The target was the probable GTP-binding protein EngB from bacteria: MMRIKKAEFIKSALKPEHYPQEVIPEVAFSGRSNVGKSSMFNQLVGQKSLARVSRQPGRTQTINFFLVNNSFHMVDLPGYGFAKVPLKVKAQWGKMMETYLGKRQQLRGVVLLLDIRHKPTGDDRQMLDWLIDNKLPVIVVATKSDKISKGRRQHHLAVIKKELALSPEQQIVQFSSQTGEGKELLLSGVEALINE

The starting design was an 88-residue minibinder: MNEYDKILVELVDAKTPEEVFKLLKKFIELAKKDKKEGGELPSEEVVDQVKAVLIVAEIPDSFAKKEGFKSGEEFKKYYEEELDKIFQ

A model of the two together, with the target as the first chain:
């Protein structure tokens, strides 16, 4: 059973020439801005200083690489759904993401974070479509699960599955950074991806 | 598209340290002017994008020394601080 014993920031990237050259398995993390990705990293790693790296000004806009257990990279993708930049810069963001997702050979899969409280957006669907088009395995995580009573969660999960055209049998990890719910299940999924 | 947006578009396409330096100076000088004169400042999102380009930029020490810095890292630290000052 996977436990994260050590994690360290390696570098930030906008282009392939910035990527770390070491060829080890990678698992990337994606979601809309404010979906709770930094809080999830903190809960998985137990190192607030590491989550802070991805939240530094400028680094919220880069692909951030972390070496975990000296054995694989956790890759923090920049959040999508931002509004106040020129369209050409948004297009370059899209090219950056397509390049990483489509050309990074050691990428084994992507953890897609969705807020359990909200209906997935067109941006969430576009991200999922990119992952499917690139034949990347996806672990779907519904964050902030503590904000929805257990009796109501199945309704929210059904909405997510419908909006993203996921099969009814699709497993969705219910995650809470507040309670730690879903940590063990998520790490088991990550372990399976990196050991393929 | 305002002038900050135009500089950002050029900056994301910049291929040399010379281009990065020219565009950073232009961005910061414009921000200083607008701040002093009460003009429209760039958004936090635009400044974050400028910082992202700066963070990943490869600034050789030889280039930085020609521009009066001890190293490429000192160059980056200086400009990161200048960008922080826009909203102070």
């Amino acid at each position: 059973m996977m436990r994260i014993k050590k994690a360290e920031f390696i570098k930030s990237a906008l282009k392939p020439e910035h990527y770390p050259q070491e060829v080890i398995p990678e698992v990337a993390f994606s979601g809309r801005s404010n979906v709770g990705k930094s809080s999830m990293f903190n809960q998985l790693v137990g190192q607030k200083s590491l989550a802070r790296v991805s939240r530094q000004p400028g680094r919220t806009q880069t692909i951030n690489f972390f070496l975990v257990n000296n054995s694989f990279h956790m890759v923090d993708l920049p959040g999508y759904g931002f509004a106040k930049v020129p369209l050409k810069v948004k297009a370059q963001w899209g090219k950056m993401m397509e390049t990483y997702l489509g050309k990074r050979q050691q990428l084994r899969g992507v953890v897609l974070l969705l807020d359990i409280r909200h209906k997935p957006t067109g941006d969430d669907r576009q991200m999922l479509d990119w992952l499917i088009d690139n034949k990347l395995p996806v672990i779907v995580v519904a964050t902030k699960s503590d904000k929805i009573s257990k009796g109501r969660r199945q309704h929210h999960l059904a909405v997510i599955k419908k909006e993203l055209a996921l099969s009814p049998e699709q497993q969705i990890v219910q995650f809470s950074s507040q309670t730690g719910e879903g940590k063990e299940l998520l790490l088991s999924g990550v372990e399976a991806l990196i050991n393929e | 598209m305002n002038e900050y947006d135009k500089i950002l578009v050029e900056l994301v396409d910049a291929k040399t340290p010379e281009e990065v330096f020219k565009l950073l100076k232009k961005f910061i000088e414009l921000a200083k002017k607008d701040k002093k004169e009460g003009g429209e400042l760039p958004s936090e999102e635009v400044v974050d994008q400028v910082k992202a380009v700066l963070i990943v930029a490869e600034i050789p020490d030889s280039f930085a020394k020609k521009e009066g810095f001890k190293s490429g890292e000192e160059f980056k630290k200086y400009y990161e601080e200048e960008l922080d000052k826009i909203f102070q």

The site combined several loops of EngB with neighbouring helices and a short piece of strand. In the starting design, the binder's N-terminus and first helix lay against target P86, K88, V89 and Q92. Its third helix reached target V89, the stretch from P57 to Q61, and a patch formed by S12, A13, L14 and H18. All structures and effects described here came from computation, not from experiment.

Trial 1 replaced K with Q at position 51 and A with G at position 52, and the variant was predicted to bind more weakly than the starting design. Both positions lay in the third helix. Q51 kept the contact with target P57 and added a hydrogen bond to the backbone of target G58, while binder D48 gained bonds to target G58 and T60. However, A52 had rested on G58, and glycine only grazed the target. Losing that methyl group, along with glycine's poor helix propensity, may have outweighed the new bonds.

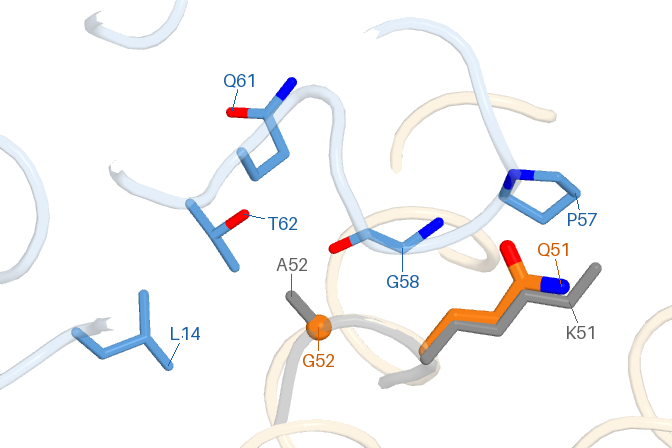
K to Q at position 51 and A to G at position 52 near target L14, P57, G58 and T62, with old side chains gray, new ones orange and target residues blue. Here and below, any dashes link polar atoms that lie close in one sampled model; some don't hold up in repeat predictions, and the text doesn't count them.

Trial 2 changed E to W at position 45 and D to S at position 48, both in the third helix. The prediction was again for weaker binding. Where glutamate had hardly reached the target, tryptophan settled against Q61, F82, V85 and V89; position 48 remained in marginal contact. Meanwhile, binder M1 moved from target P86 to K88, and binder V9 and V12 lost their contacts with target K88 and Q92. The bulky ring may have gained its packing by displacing the first helix.

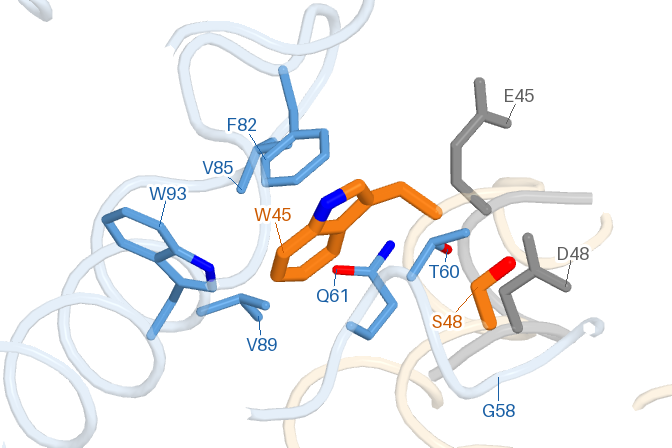
E to W at position 45 and D to S at position 48, with target G58, Q61, F82, V85 and V89.

In trial 3, V to Y at position 9 and V to D at position 46 gave a design predicted to bind more weakly. D46, in the third helix, formed a salt bridge with target K88. In the first helix, however, valine had packed against target P86 and K88, whereas tyrosine only brushed Q92. Binder M1, D5 and L8 also lost their hold on target P86 and V89. The salt bridge apparently could not make up for this loosening.

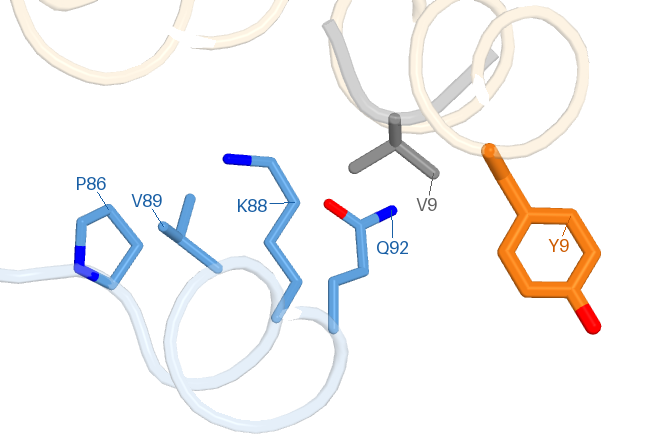
V to Y at position 9, with target P86, K88, V89 and Q92.

Trial 4 combined V to L at position 12 with K to N at position 51, and this design was predicted to bind more tightly. In the first helix, the longer leucine reached target V89 as well as Q92, and its backbone hydrogen-bonded to target K15. N51 still lay against target P57, and binder D48 gained hydrogen bonds to target T60, Q61 and the backbone of G58. Either replacement could have been responsible. Both were carried forward in what became the best design so far.

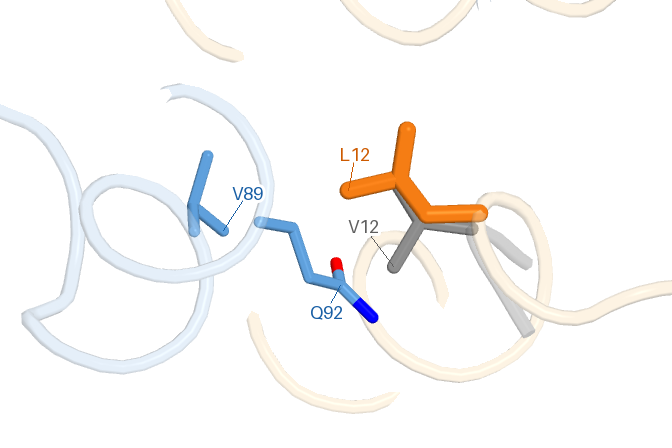
V to L at position 12, with target V89 and Q92.

Trial 5 introduced K to E at position 15 and A to F at position 52. The variant was predicted to bind far more weakly, and no reliable bound arrangement emerged. Binder K15, in a loop, had been close to the target's own K15, so reversing its charge should in principle have removed a repulsion. A52, though, had sat directly against target L14 and G58, where a phenyl ring probably had no room. Crowding was a plausible cause, though the two effects were not separated.

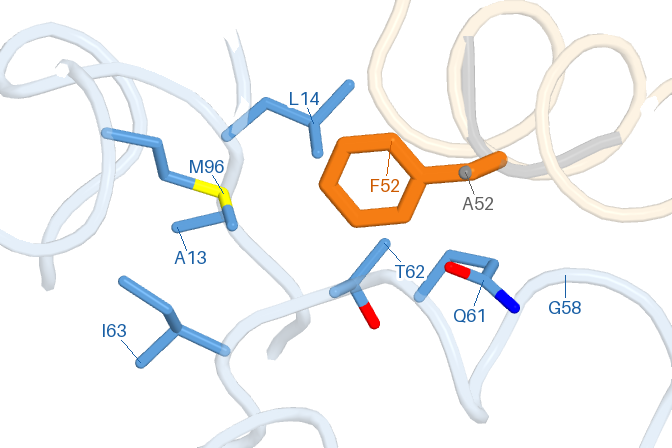
A to F at position 52, with the variant laid onto the earlier design's pose beside target L14, G58, Q61 and T62.

In trial 6, M to T at position 1 and V to S at position 56 weakened the predicted binding. The terminal methionine had lain on target P86, and threonine made no lasting contact. V56, in the third helix, had covered target S12, A13, L14 and H18, while serine reached only A13 and L14. Binder I55 picked up target S12 and T62, but the loss of nonpolar surface at both ends of the interface probably mattered more.

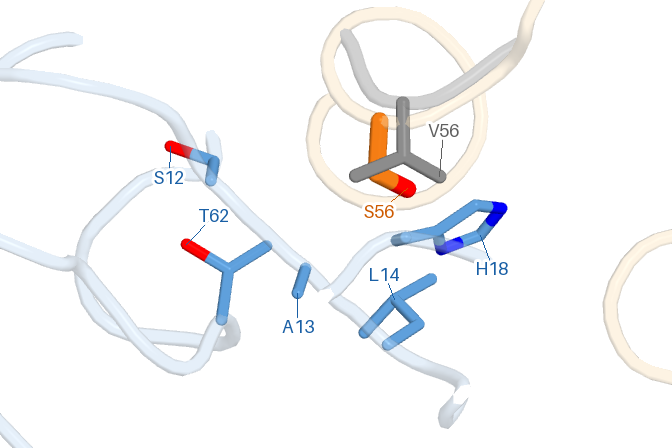
V to S at position 56, with target S12, A13, L14 and H18.

Trial 7 replaced D with Y at position 5 and returned L to V at position 12. The result was predicted to bind more weakly than the best design so far. Tyrosine, in the first helix, packed on target P86 just as aspartate had, with no new partner for its ring. Valine kept the contacts with target K15 and Q92 but fell short of V89. That lost contact may have contributed, as may the removal of a negative charge near the start of a helix.

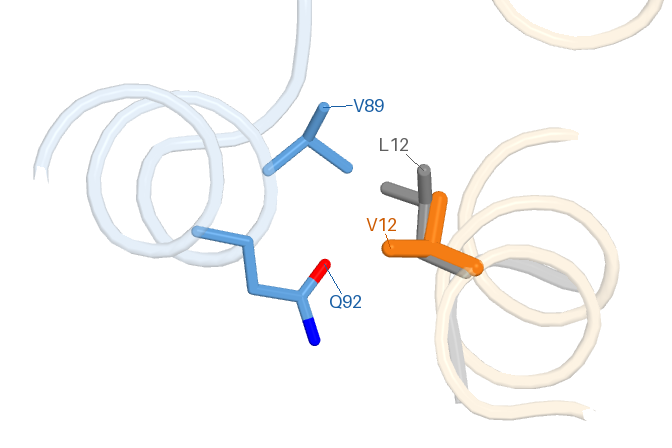
L to V at position 12, with target V89 and Q92.

Trial 8, K to A at position 66, left the predicted binding essentially unchanged. Neither side chain made a steady contact with the target from this position in the fourth helix, and the replacement was not kept.

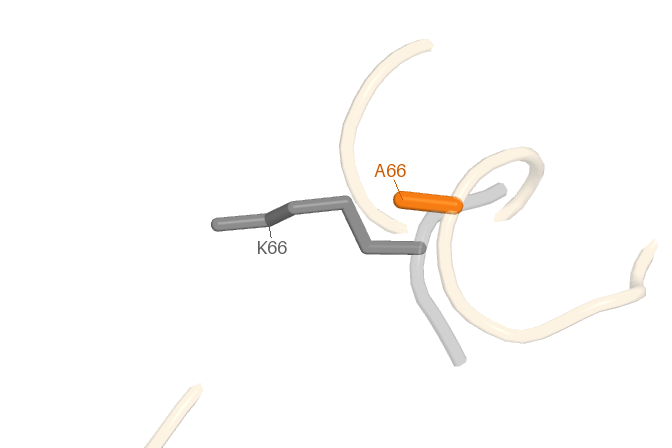
K to A at position 66, with no target residue close enough to be drawn.

Trial 9 paired L to V at position 12 with Q to M at position 49, and tighter binding was predicted. Glutamine, in the third helix, had hydrogen-bonded to target Q61 and packed against Q61 and V89. Methionine gave up the bond but extended the packing to F82, V85 and W93, a largely hydrophobic group well suited to a flexible, nonpolar chain. V12 now touched target W93 instead of V89, and binder S43 and E45 engaged target K84. Since the same return to valine had been part of a weaker prediction in trial 7, methionine was the likelier source of the gain, although it was not tested alone. Both replacements were carried forward.

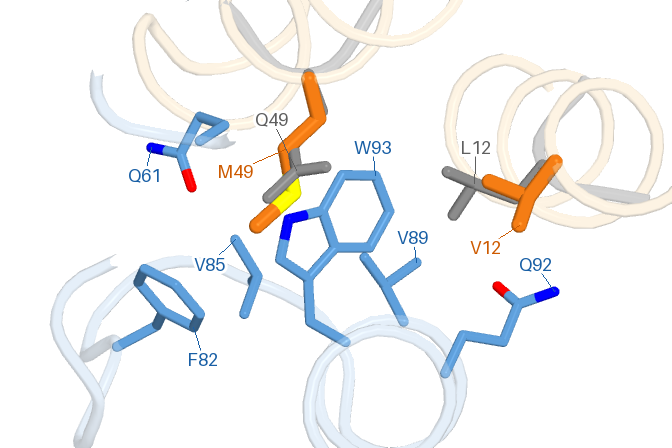
Q to M at position 49 and L to V at position 12, with target Q61, F82, V85, V89, Q92 and W93.

With V to I at position 9 and D to F at position 13, the variant in trial 10 was predicted to bind about as tightly as the best design so far. In the first helix, isoleucine kept target K88 and gained V89, but lost valine's packing and backbone hydrogen bond with Q92. Phenylalanine leaned on Q92, which aspartate had only skimmed. The gains and losses may have cancelled, and neither replacement was retained.

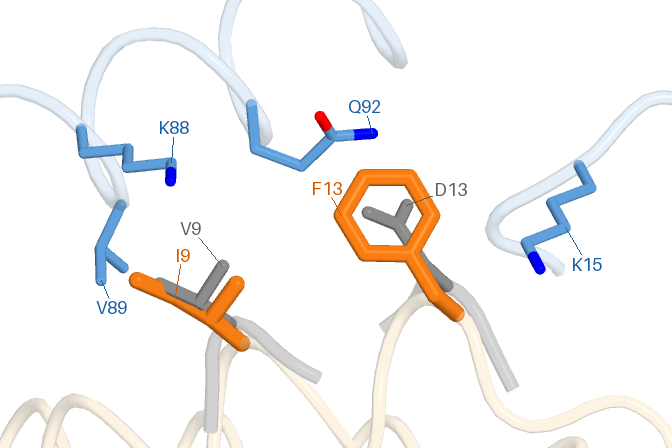
V to I at position 9 and D to F at position 13, with target K15, K88, V89 and Q92.

Trial 11 changed A to T at position 52 and V to W at position 53. Predicted binding was much weaker, and the complex could not be modelled with confidence. A52 had fitted against target G58 and Q61, while V53 had made glancing contact with target L14 and W93. Enlarging these neighbours may have kept the third helix from seating, though either alone might have sufficed.

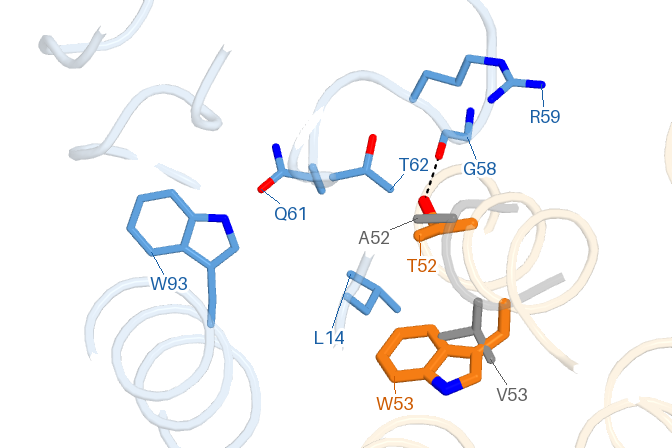
A to T at position 52 and V to W at position 53, with target L14, G58, Q61 and W93.

In trial 12, E to Y at position 45 and A to V at position 52 also produced a design predicted to bind far more weakly, with no dependable placement on the target. Glutamate had lain against target K84, a suitable neighbour for an acidic side chain, and tyrosine removed that charge. Valine added branching where alanine had met target G58 and Q61. Phenylalanine, threonine and valine at position 52 had now each accompanied a large loss, suggesting a tight space, although each came with another replacement.

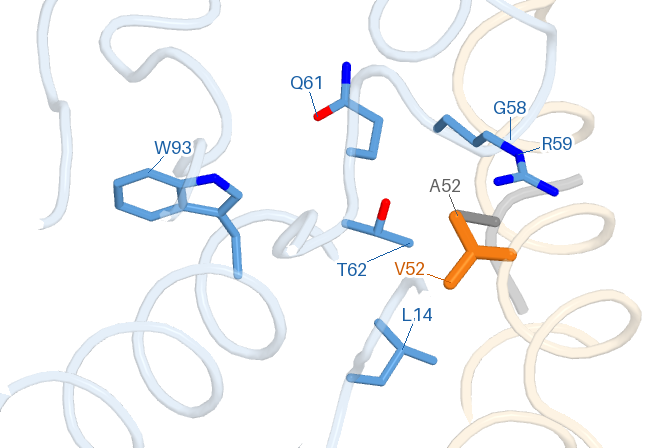
A to V at position 52, with target L14, G58, Q61 and T62.

Trial 13 made a single replacement, F to H at position 21, and the design was predicted to bind more tightly. Neither residue made steady contact with the target from the second helix, so direct contacts did not explain the result. Elsewhere, binder L8 gained packing against target W93, and binder V12 against target M96, perhaps because the first helix had settled differently. H21 became part of the best design so far.

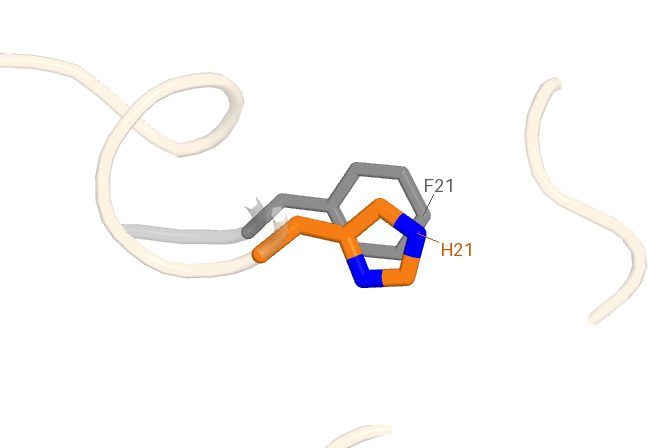
F to H at position 21, with no target residue near enough to be drawn.

In trial 14, M to F at position 1 made no appreciable difference to the predicted binding. Both side chains lay against target P86 and K88, suggesting that either large nonpolar group could cover this edge of the site. Methionine stayed.

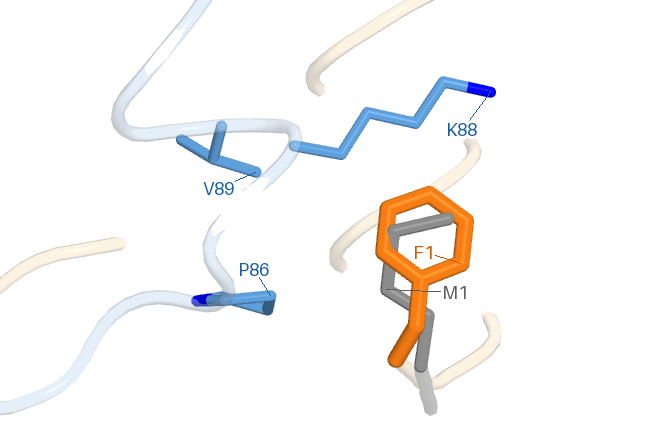
M to F at position 1, with target P86, K88 and V89.

Trial 15 replaced L with N at position 8, and the variant was predicted to bind much more weakly. Leucine had packed from the first helix onto target V89 and W93, whereas the polar asparagine only grazed V89 and Q92. Binder V12 also lost target W93 and M96, and binder M1 lost target P86. New contacts with target L14 and K15 did not compensate. Leucine thus appeared to anchor the first helix on the hydrophobic surface.

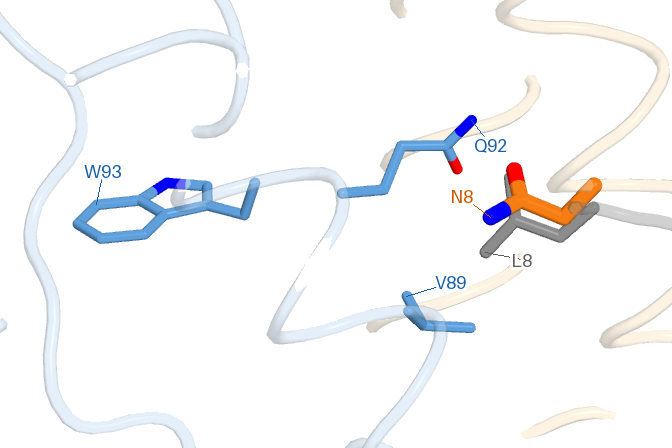
L to N at position 8, with target V89, Q92 and W93.

Trial 16, M to D at position 49, led to a prediction of far weaker binding and left the binder without a credible position on the target. Methionine had nestled among target Q61, F82, V85, V89 and W93. Aspartate was probably too short to fill that space, and burying its charge among nonpolar groups would have been costly.

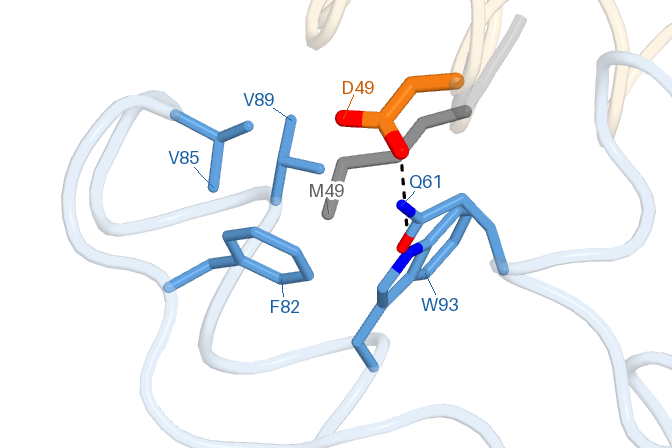
M to D at position 49, with target Q61, F82, V85, V89 and W93.

The best design overall came from trial 13: MNEYDKILVELVDAKTPEEVHKLLKKFIELAKKDKKEGGELPSEEVVDMVNAVLIVAEIPDSFAKKEGFKSGEEFKKYYEEELDKIFQ

It differed from the start by F to H at position 21, Q to M at position 49 and K to N at position 51, with position 12 back at valine. Its interface was modelled with confidence, and it was predicted to bind far more tightly than the starting design.

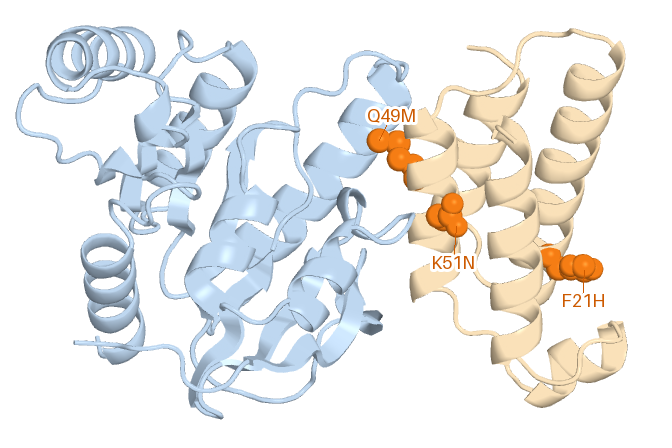
The whole final complex, with the target pale blue, the binder pale orange and the side chains that differ from the start shown as orange spheres.

Taken together, the predictions favored a hydrophobic centre, with binder M49 against target F82, V85, V89 and W93, binder L8 on V89 and W93, and binder V12 beside Q92, W93 and M96. Around it, they favored a large nonpolar residue at position 1, a compact aliphatic one at position 9, and valine at position 56 over target L14 and H18. Polar binder residues suited the rim, where S43 and E45 hydrogen-bonded to the backbone of target K84, and D48 to target G58 and T60. Histidine was preferred to phenylalanine at position 21, away from the interface. The clearest things to avoid were asparagine at position 8 and aspartate at position 49. On the less certain evidence of paired replacements, the predictions also favored keeping alanine at position 52 against target G58, and avoiding aromatic rings at positions 9, 45 and 53.